Interviewer: The target is a YolD-like protein from the Terrabacteria group, or possibly one domain of it: MNATLDRGMVKWAPYQSLVEQATSLAFMRRQKAKVAKPQLSNEAAEEINEILVDYCDEEVTAKYWRDGFFYEATGLISRIDTVFRYLVIGETKIELRSLVALTRD

The starting minibinder is: DRIIIRILKKLQMKLIKILKAALIGRRNSDHDNEEHQEEREERDAEIILDLIIITIQIKNEIKKQVKDPEEVREVMKEIKQTNREFIPLIRQ

Here is the predicted structure of the unmutated complex.
Amino acid sequence: MNATLDRGMVKWAPYQSLVEQATSLAFMRRQKAKVAKPQLSNEAAEEINEILVDYCDEEVTAKYWRDGFFYEATGLISRIDTVFRYLVIGETKIELRSLVALTRD
Amino acid sequence: DRIIIRILKKLQMKLIKILKAALIGRRNSDHDNEEHQEEREERDAEIILDLIIITIQIKNEIKKQVKDPEEVREVMKEIKQTNREFIPLIRQ
Repeated sequence: MNATLDRGMVKWAPYQSLVEQATSLAFMRRQKAKVAKPQLSNEAAEEINEILVDYCDEEVTAKYWRDGFFYEATGLISRIDTVFRYLVIGETKIELRSLVALTRD
Repeated sequence: DRIIIRILKKLQMKLIKILKAALIGRRNSDHDNEEHQEEREERDAEIILDLIIITIQIKNEIKKQVKDPEEVREVMKEIKQTNREFIPLIRQ
């Protein structure tokens, strides 16, 4: 071993480097896959208005954005909380500010 | 059902005043650079959501005051259309 033993901390780098490379690749892939929060379009806002203002117990699909990714929930809206500004579909609580689309069926 | 119409007009006027105040506040804060564009878009979205939420609260009040479900549906149809007309104006 040519490296001085005072600098022996470097000789553990190969095993840490393999773990760090795998972790860094997964992290970089996740960061690269993130999408900025889209602007709420007028069409999406109008559909959200049509569904939520006078909800008729119809089945809906909610698309929402959180931390760079889109998610969907489908079902009946069991609760619309106007104080804390969220809705519930099944077991999923969705903040209203996170909505990017709400559609029937 | 003159009382119901009165309530609706008062609440609608209150909503318009709130939206005007929010739009004026937006203009007063939007004197700077390109960073402002994302802030304006987020603010406009929040105002649209406020409009929808206030309208849901108005619907709940109407359902307390109006016993005929058909009359509630007709009034709500008008209110939804009004919101639909305001949404694009908020974005201008």

Designer: All structures and outcomes here are computed, not measured, with each effect judged by comparing predicted interfaces.

Interviewer: What does L49N+K80Y do to the binder?

Designer: It is predicted to be very harmful. On the binder's second helix, L49 lies against target L96 and R97, whereas asparagine keeps only L96. On the third helix, K80 gives up a salt bridge to target E50 and a hydrogen bond to target N49, and tyrosine bonds to target V53 and D54 instead. Losing a positive charge beside acidic residues may be costly, but either substitution could be responsible. The starting design remains the template, the best so far, on which each mutant is built.

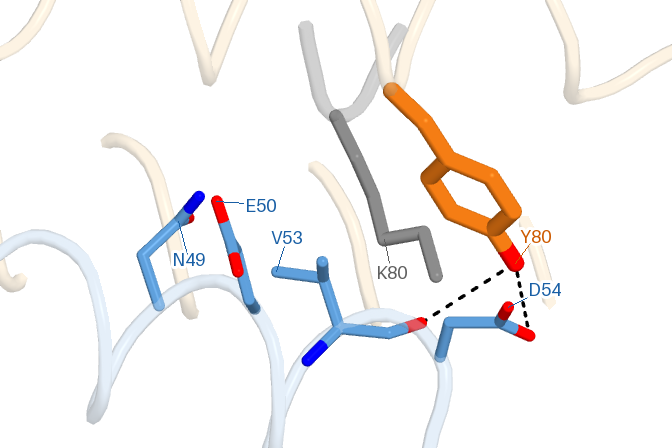
K80Y near target N49, E50, V53 and D54, with the old side chain gray, the new one orange and target residues blue. Here and below, any dashes link polar atoms that lie close in one sampled model; the text counts only contacts that most of the models share.

Interviewer: How about I52F+I53Y, on the second helix?

Designer: That mutant ranks worse. F52 retains the isoleucine's contacts with target I48 and N49 and adds A45. Y53 hydrogen-bonds to the backbone of target R85 and still touches L96, but leaves T82. The pair of aromatic rings may fit less well than the compact isoleucines.

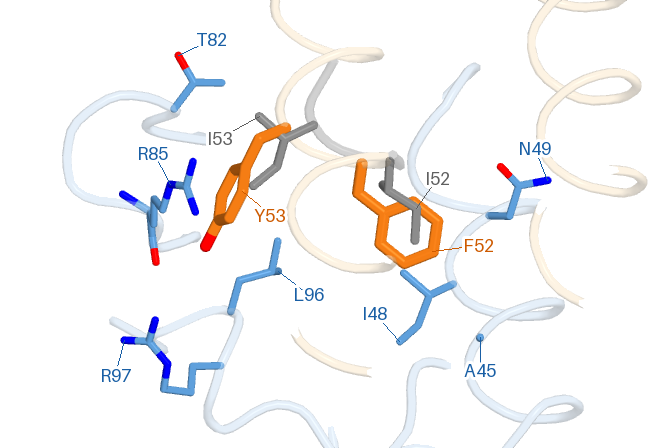
I52F+I53Y among target A45, I48, N49, T82, R85 and L96.

Interviewer: And K59R+N83W?

Designer: The calculation disfavors it. Arginine turns a glancing contact into a salt bridge with target D54 and a hydrogen bond to the V53 backbone. On the third helix, tryptophan trades a hydrogen bond to target N49 for packing across A45, E46 and N49. Binder I87 loses target A45 and E46, so the large ring may be crowding its neighbor.

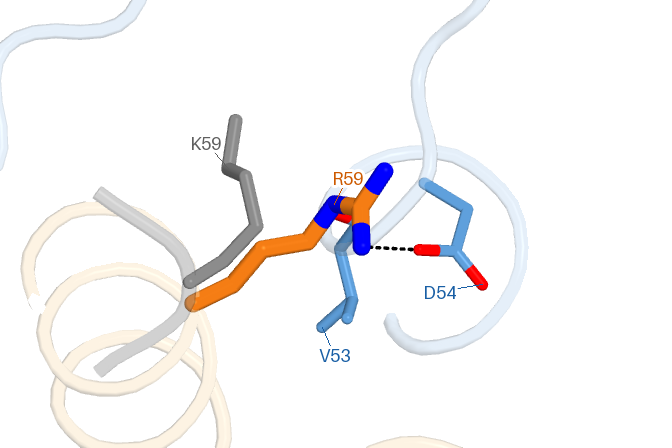
K59R beside target V53 and D54.

Interviewer: What happens with N83A+R91N?

Designer: This is a better predicted binder. Alanine gives up the hydrogen bond to target N49, and binder T55 forms one with that residue instead. Near the binder's end, N91 preserves arginine's hydrogen bonds to target N42 and the L40 backbone. Shorter side chains may let the helices settle differently, though I can't divide the credit. Both substitutions enter the template.

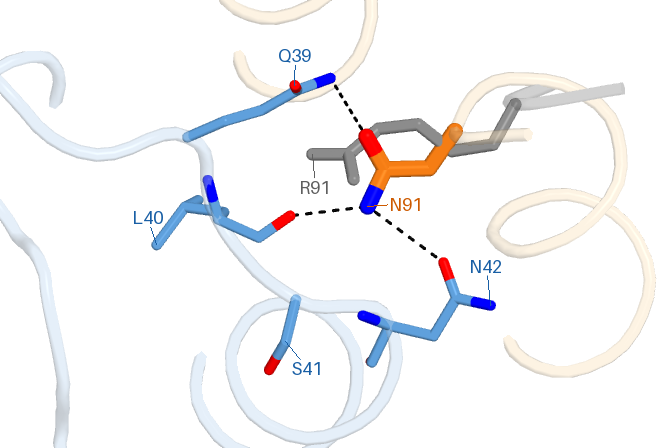
R91N near target Q39, L40, S41 and N42.

Interviewer: Where does T55S+I87L rank?

Designer: Far worse than the new template. Serine lacks threonine's methyl group and here loses the hydrogen bond to target N49. Leucine at 87 stays against target A45 and E46 but slips off N42. Those losses may matter, although they seem small for such a drop.

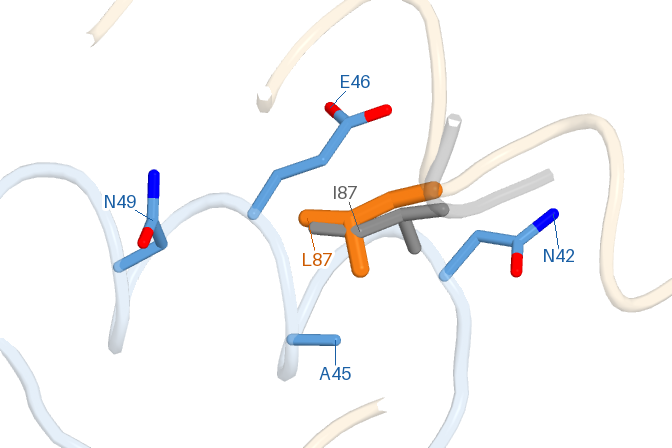
I87L with target N42, A45, E46 and N49.

Interviewer: What about E46R+L51I?

Designer: It is strongly disfavored. Binder E46, on the second helix, forms a salt bridge with target R97, while arginine finds no stable partner. Position 51 loses only a faint contact with target N49. Placing a positive charge near a target arginine is the likelier problem.

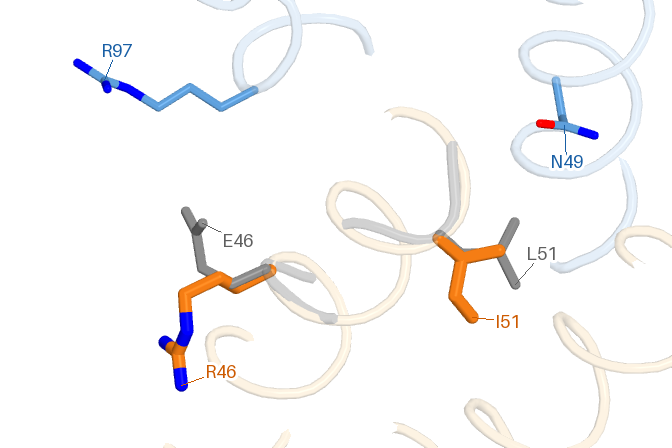
E46R+L51I with target N49 and R97.

Interviewer: How does E46W+I79T fare?

Designer: It is a much poorer predicted binder. Tryptophan removes the charge that pairs with target R97, and threonine puts a polar group on the third helix where I79 just grazes target V53. The mutant has no reliably predicted placement on the target, so I can't describe its contacts.

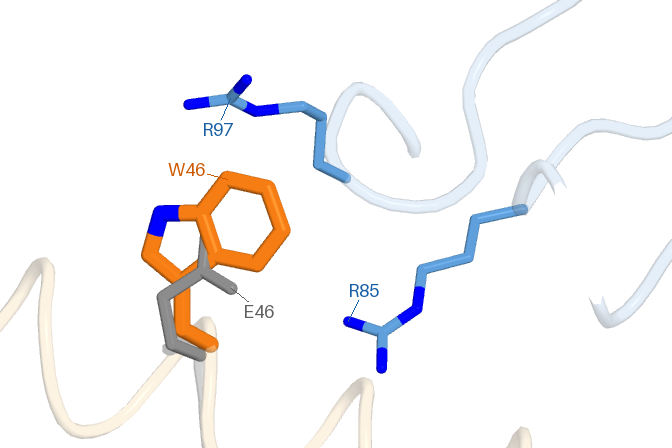
E46W near target R85 and R97.

Interviewer: And T55W+K59Y?

Designer: The prediction is that it does considerable harm. W55 rests on target V53 in place of threonine's hydrogen bond to N49. Y59 keeps the lysine's contact with target V53 and adds D54, but binder M76 loses both. The rings may be displacing existing packing.

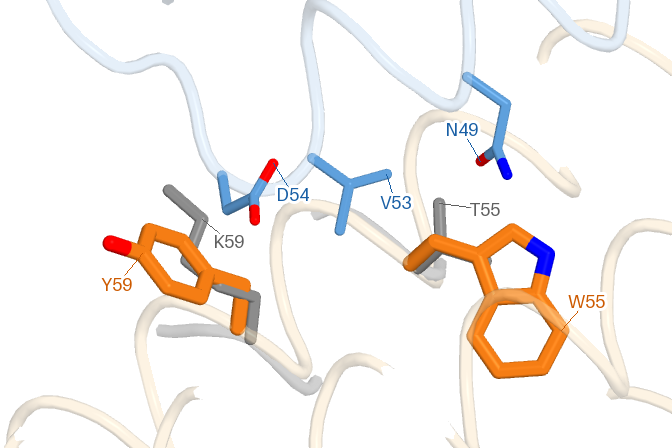
T55W+K59Y beside target N49, V53 and D54.

Interviewer: What does E46W+K59D give?

Designer: A mutant that ranks worse. W46 lies against target R97 but cannot replace the salt bridge. D59 hydrogen-bonds to the backbone of target D54 while bringing their negative charges close together. Binder K63 gains a salt bridge to D54, but both substituted sites look less well matched in charge.

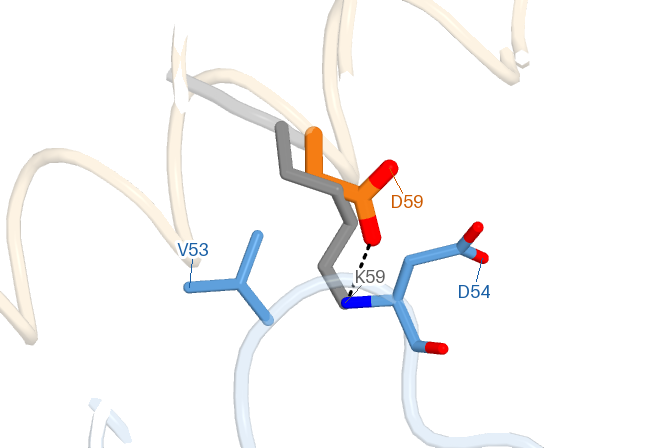
K59D next to target V53 and D54.

Interviewer: And E46Q+R84W?

Designer: The calculation strongly disfavors that pair. Glutamine is close to glutamate in shape but neutral, and it loses the bridge to target R97, merely brushing R85. On the third helix, tryptophan exchanges R84's salt bridge with target E50 for packing on target A45 and E46. Losing charge pairs on both helices plausibly explains the result.

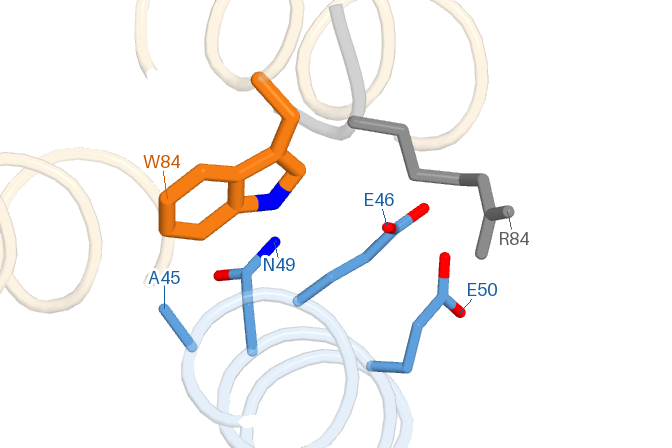
R84W with target A45, E46, N49 and E50.

Interviewer: How does E41N+L49N compare?

Designer: It is predicted to be harmless, with no real gain, so the template stays. Binder N41 touches target Q39 as glutamate does. Binder N49 leaves target R97 but keeps L96 and hydrogen-bonds to its backbone. This casts suspicion on K80Y in the earlier pairing with L49N, though the template has changed since then.

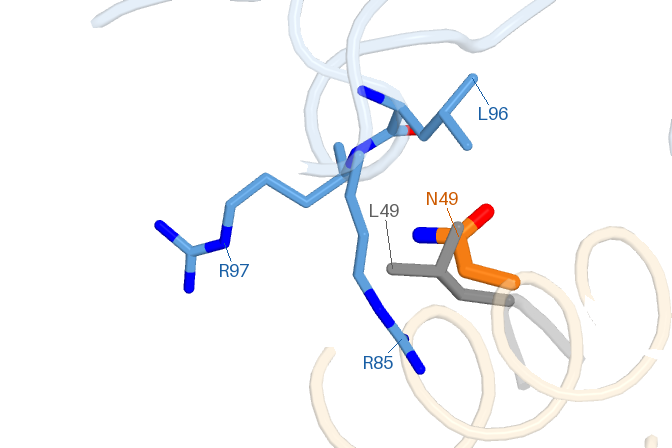
L49N near target R85, L96 and R97.

Interviewer: What is the effect of L49A+M76K?

Designer: It is predicted to be helpful. Alanine still touches target L96, while binder A45 now meets R97. Binder E42 gains a salt bridge to target K37, and binder E46 a backbone hydrogen bond with R85. On the third helix, K76 replaces methionine's packing on target V53 and D54 with a salt bridge to D54. A closer approach and better charge matching could each contribute. Both substitutions join the template.

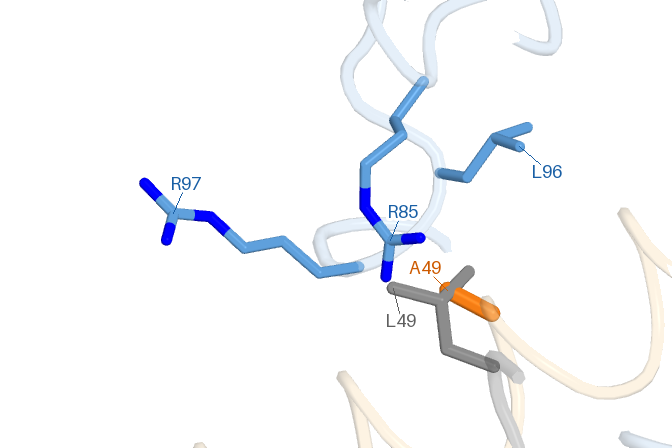
L49A beside target R85, L96 and R97.

Interviewer: What about E42L+N91D?

Designer: That is a poorer predicted binder. Leucine cannot form the salt bridge to target K37 and hardly reaches it. Aspartate, which lacks asparagine's hydrogen-bond donor, bonds to target Q39 rather than N42 and the L40 backbone. Binder P88 also loses target N42, suggesting a looser hold at this end.

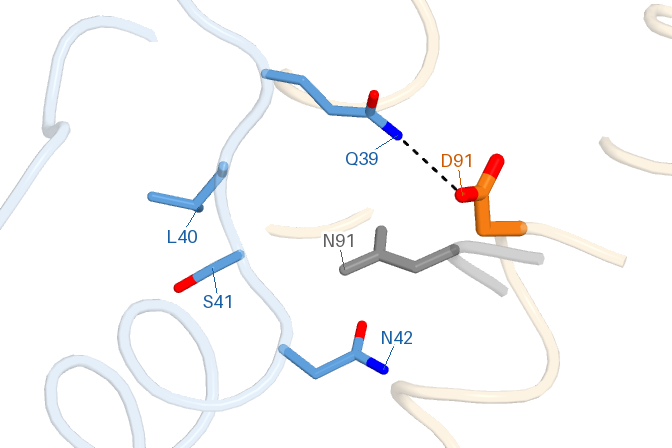
N91D near target Q39, L40, S41 and N42.

Interviewer: And I52F+I87L?

Designer: The ranking is essentially unchanged. F52 keeps target N49 and L52 and adds A45 and I48, while L87 again loses target N42. Binder E42's bridge to target K37 also disappears, so gains and losses may cancel. Each substitution appeared earlier in a disfavored mutant, which shows why a pair's result cannot be assigned to either member.

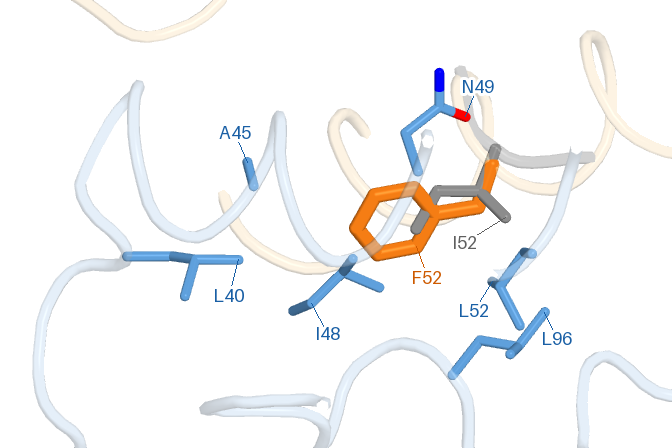
I52F among target L40, A45, I48, N49, L52 and L96.

Interviewer: How does I53L+I56Y do?

Designer: The calculation finds it neutral. Leucine, similar in size and equally nonpolar, retains target T82, R85 and L96. Y56 keeps target T82 but swaps L52 and V53 for I80, and binder K76 loses its salt bridge. The patch seems to accept different packing without rewarding it.

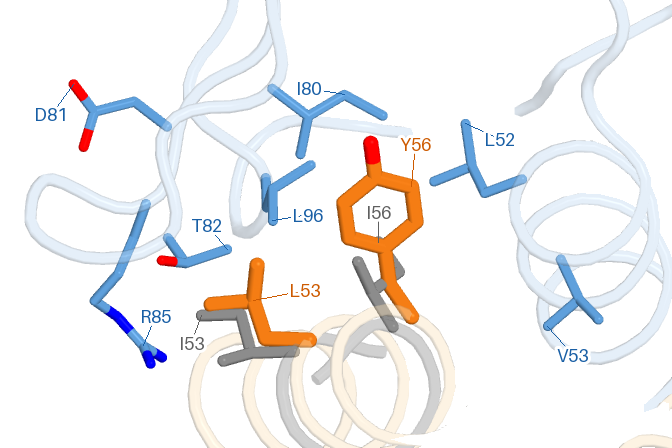
I53L+I56Y with target L52, V53, I80, T82, R85 and L96.

Interviewer: What of E42I+Q57I?

Designer: It ranks about level with the template. I42 loses touch with target K37, while I57 packs against target T82, which glutamine only skims. Either that packing compensates or the K37 salt bridge contributes little.

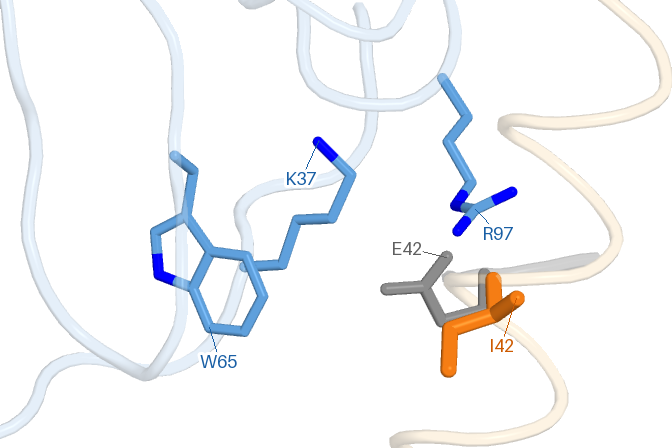
E42I near target K37, W65 and R97.

Interviewer: And E41K+K80E?

Designer: It is predicted to be harmful. K41 replaces glutamate's packing on target K37 and Q39 with a hydrogen bond to the K37 backbone. E80 turns a salt bridge with target D54 into a close approach of like charges. That repulsion is a likely cause, although position 41 reverses charge too.

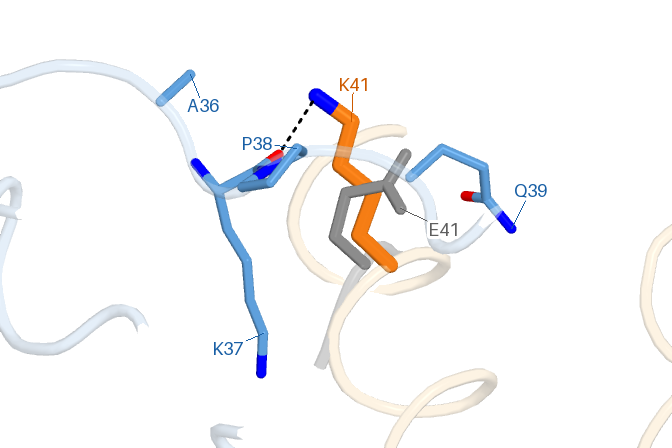
E41K beside target A36, K37, P38 and Q39.

Interviewer: What happens with E42N+T55S?

Designer: It looks harmless in the prediction, but no better. Binder N42 hydrogen-bonds to target K37 in place of the salt bridge. This time S55 keeps the hydrogen bond to target N49, so the hydroxyl may matter more than threonine's methyl group.

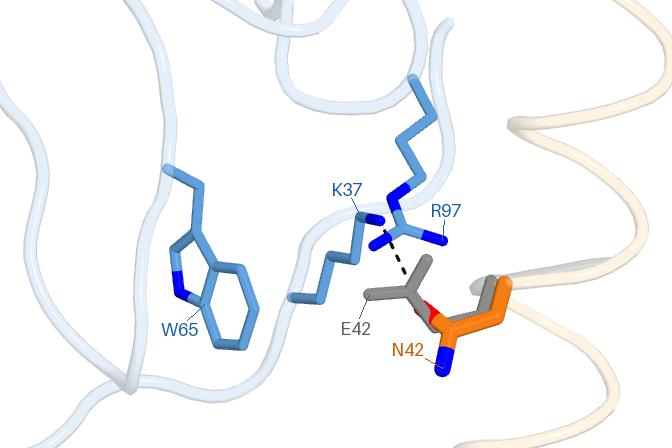
E42N with target K37, W65 and R97.

Interviewer: And D50N+Q57E?

Designer: Predicted binding is about the same. On the second helix, N50 replaces aspartate's salt bridge to target R85 with a hydrogen bond, and E57 stays as loosely placed against target T82 as glutamine. A neutral polar partner for R85 appears sufficient here, and the template is unchanged.

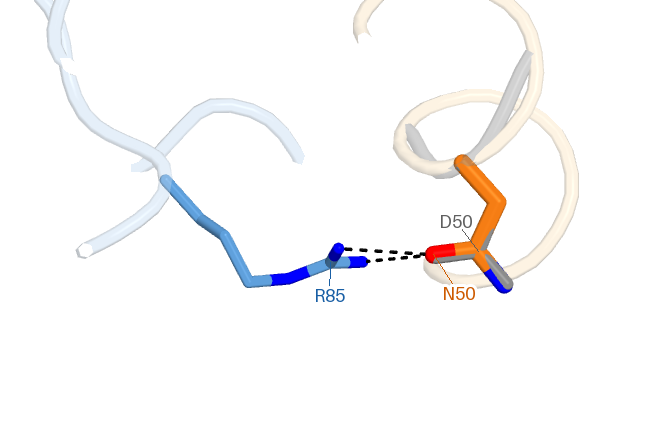
D50N next to target R85.

Interviewer: Which design is best overall?

Designer: The template carrying L49A+M76K+N83A+R91N. It ranks far better than the start, and its interface is predicted with confidence. Its sequence is: DRIIIRILKKLQMKLIKILKAALIGRRNSDHDNEEHQEEREERDAEIIADLIIITIQIKNEIKKQVKDPEEVREVKKEIKQTAREFIPLINQ

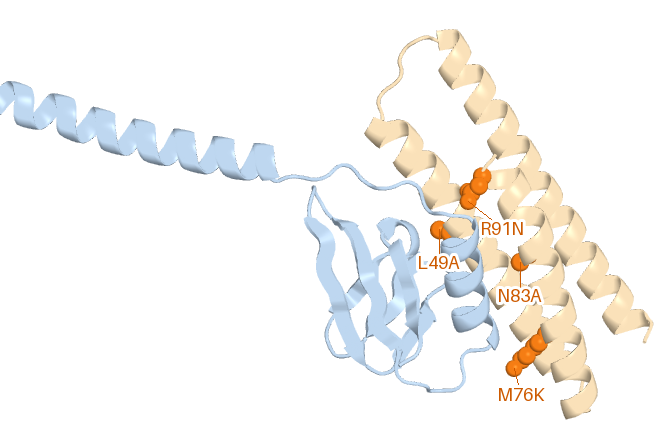
The whole final complex, with the target pale blue, the binder pale orange and side chains that differ from the start as orange spheres.

Interviewer: What does this target want from a binder?

Designer: The predictions favor two helices with matched charges around a nonpolar center, though paired substitutions make each position's role an inference. Binder E46 supplies an acid for target R85 and R97, and every mutant replacing it ranks worse. Binder K76, K80 and R84 supply positive charge for target D54 and E50.

In the center, binder I52, I53 and I56 cover target L52, V53, T82 and L96, with I87 against target A45 and E46. Some nonpolar alternatives are tolerated there, but none brings a gain. The favored design has alanines at binder 49 and 83, a small hydroxyl side chain at 55 for target N49, and asparagine at 91 for target L40 and N42. Binder 42, 50 and 57 look more forgiving.

The predictions argue against removing the charges at binder 46, 80 or 84, placing acids beside target D54, or putting tryptophan at binder 55 or 83, even when that creates new contacts.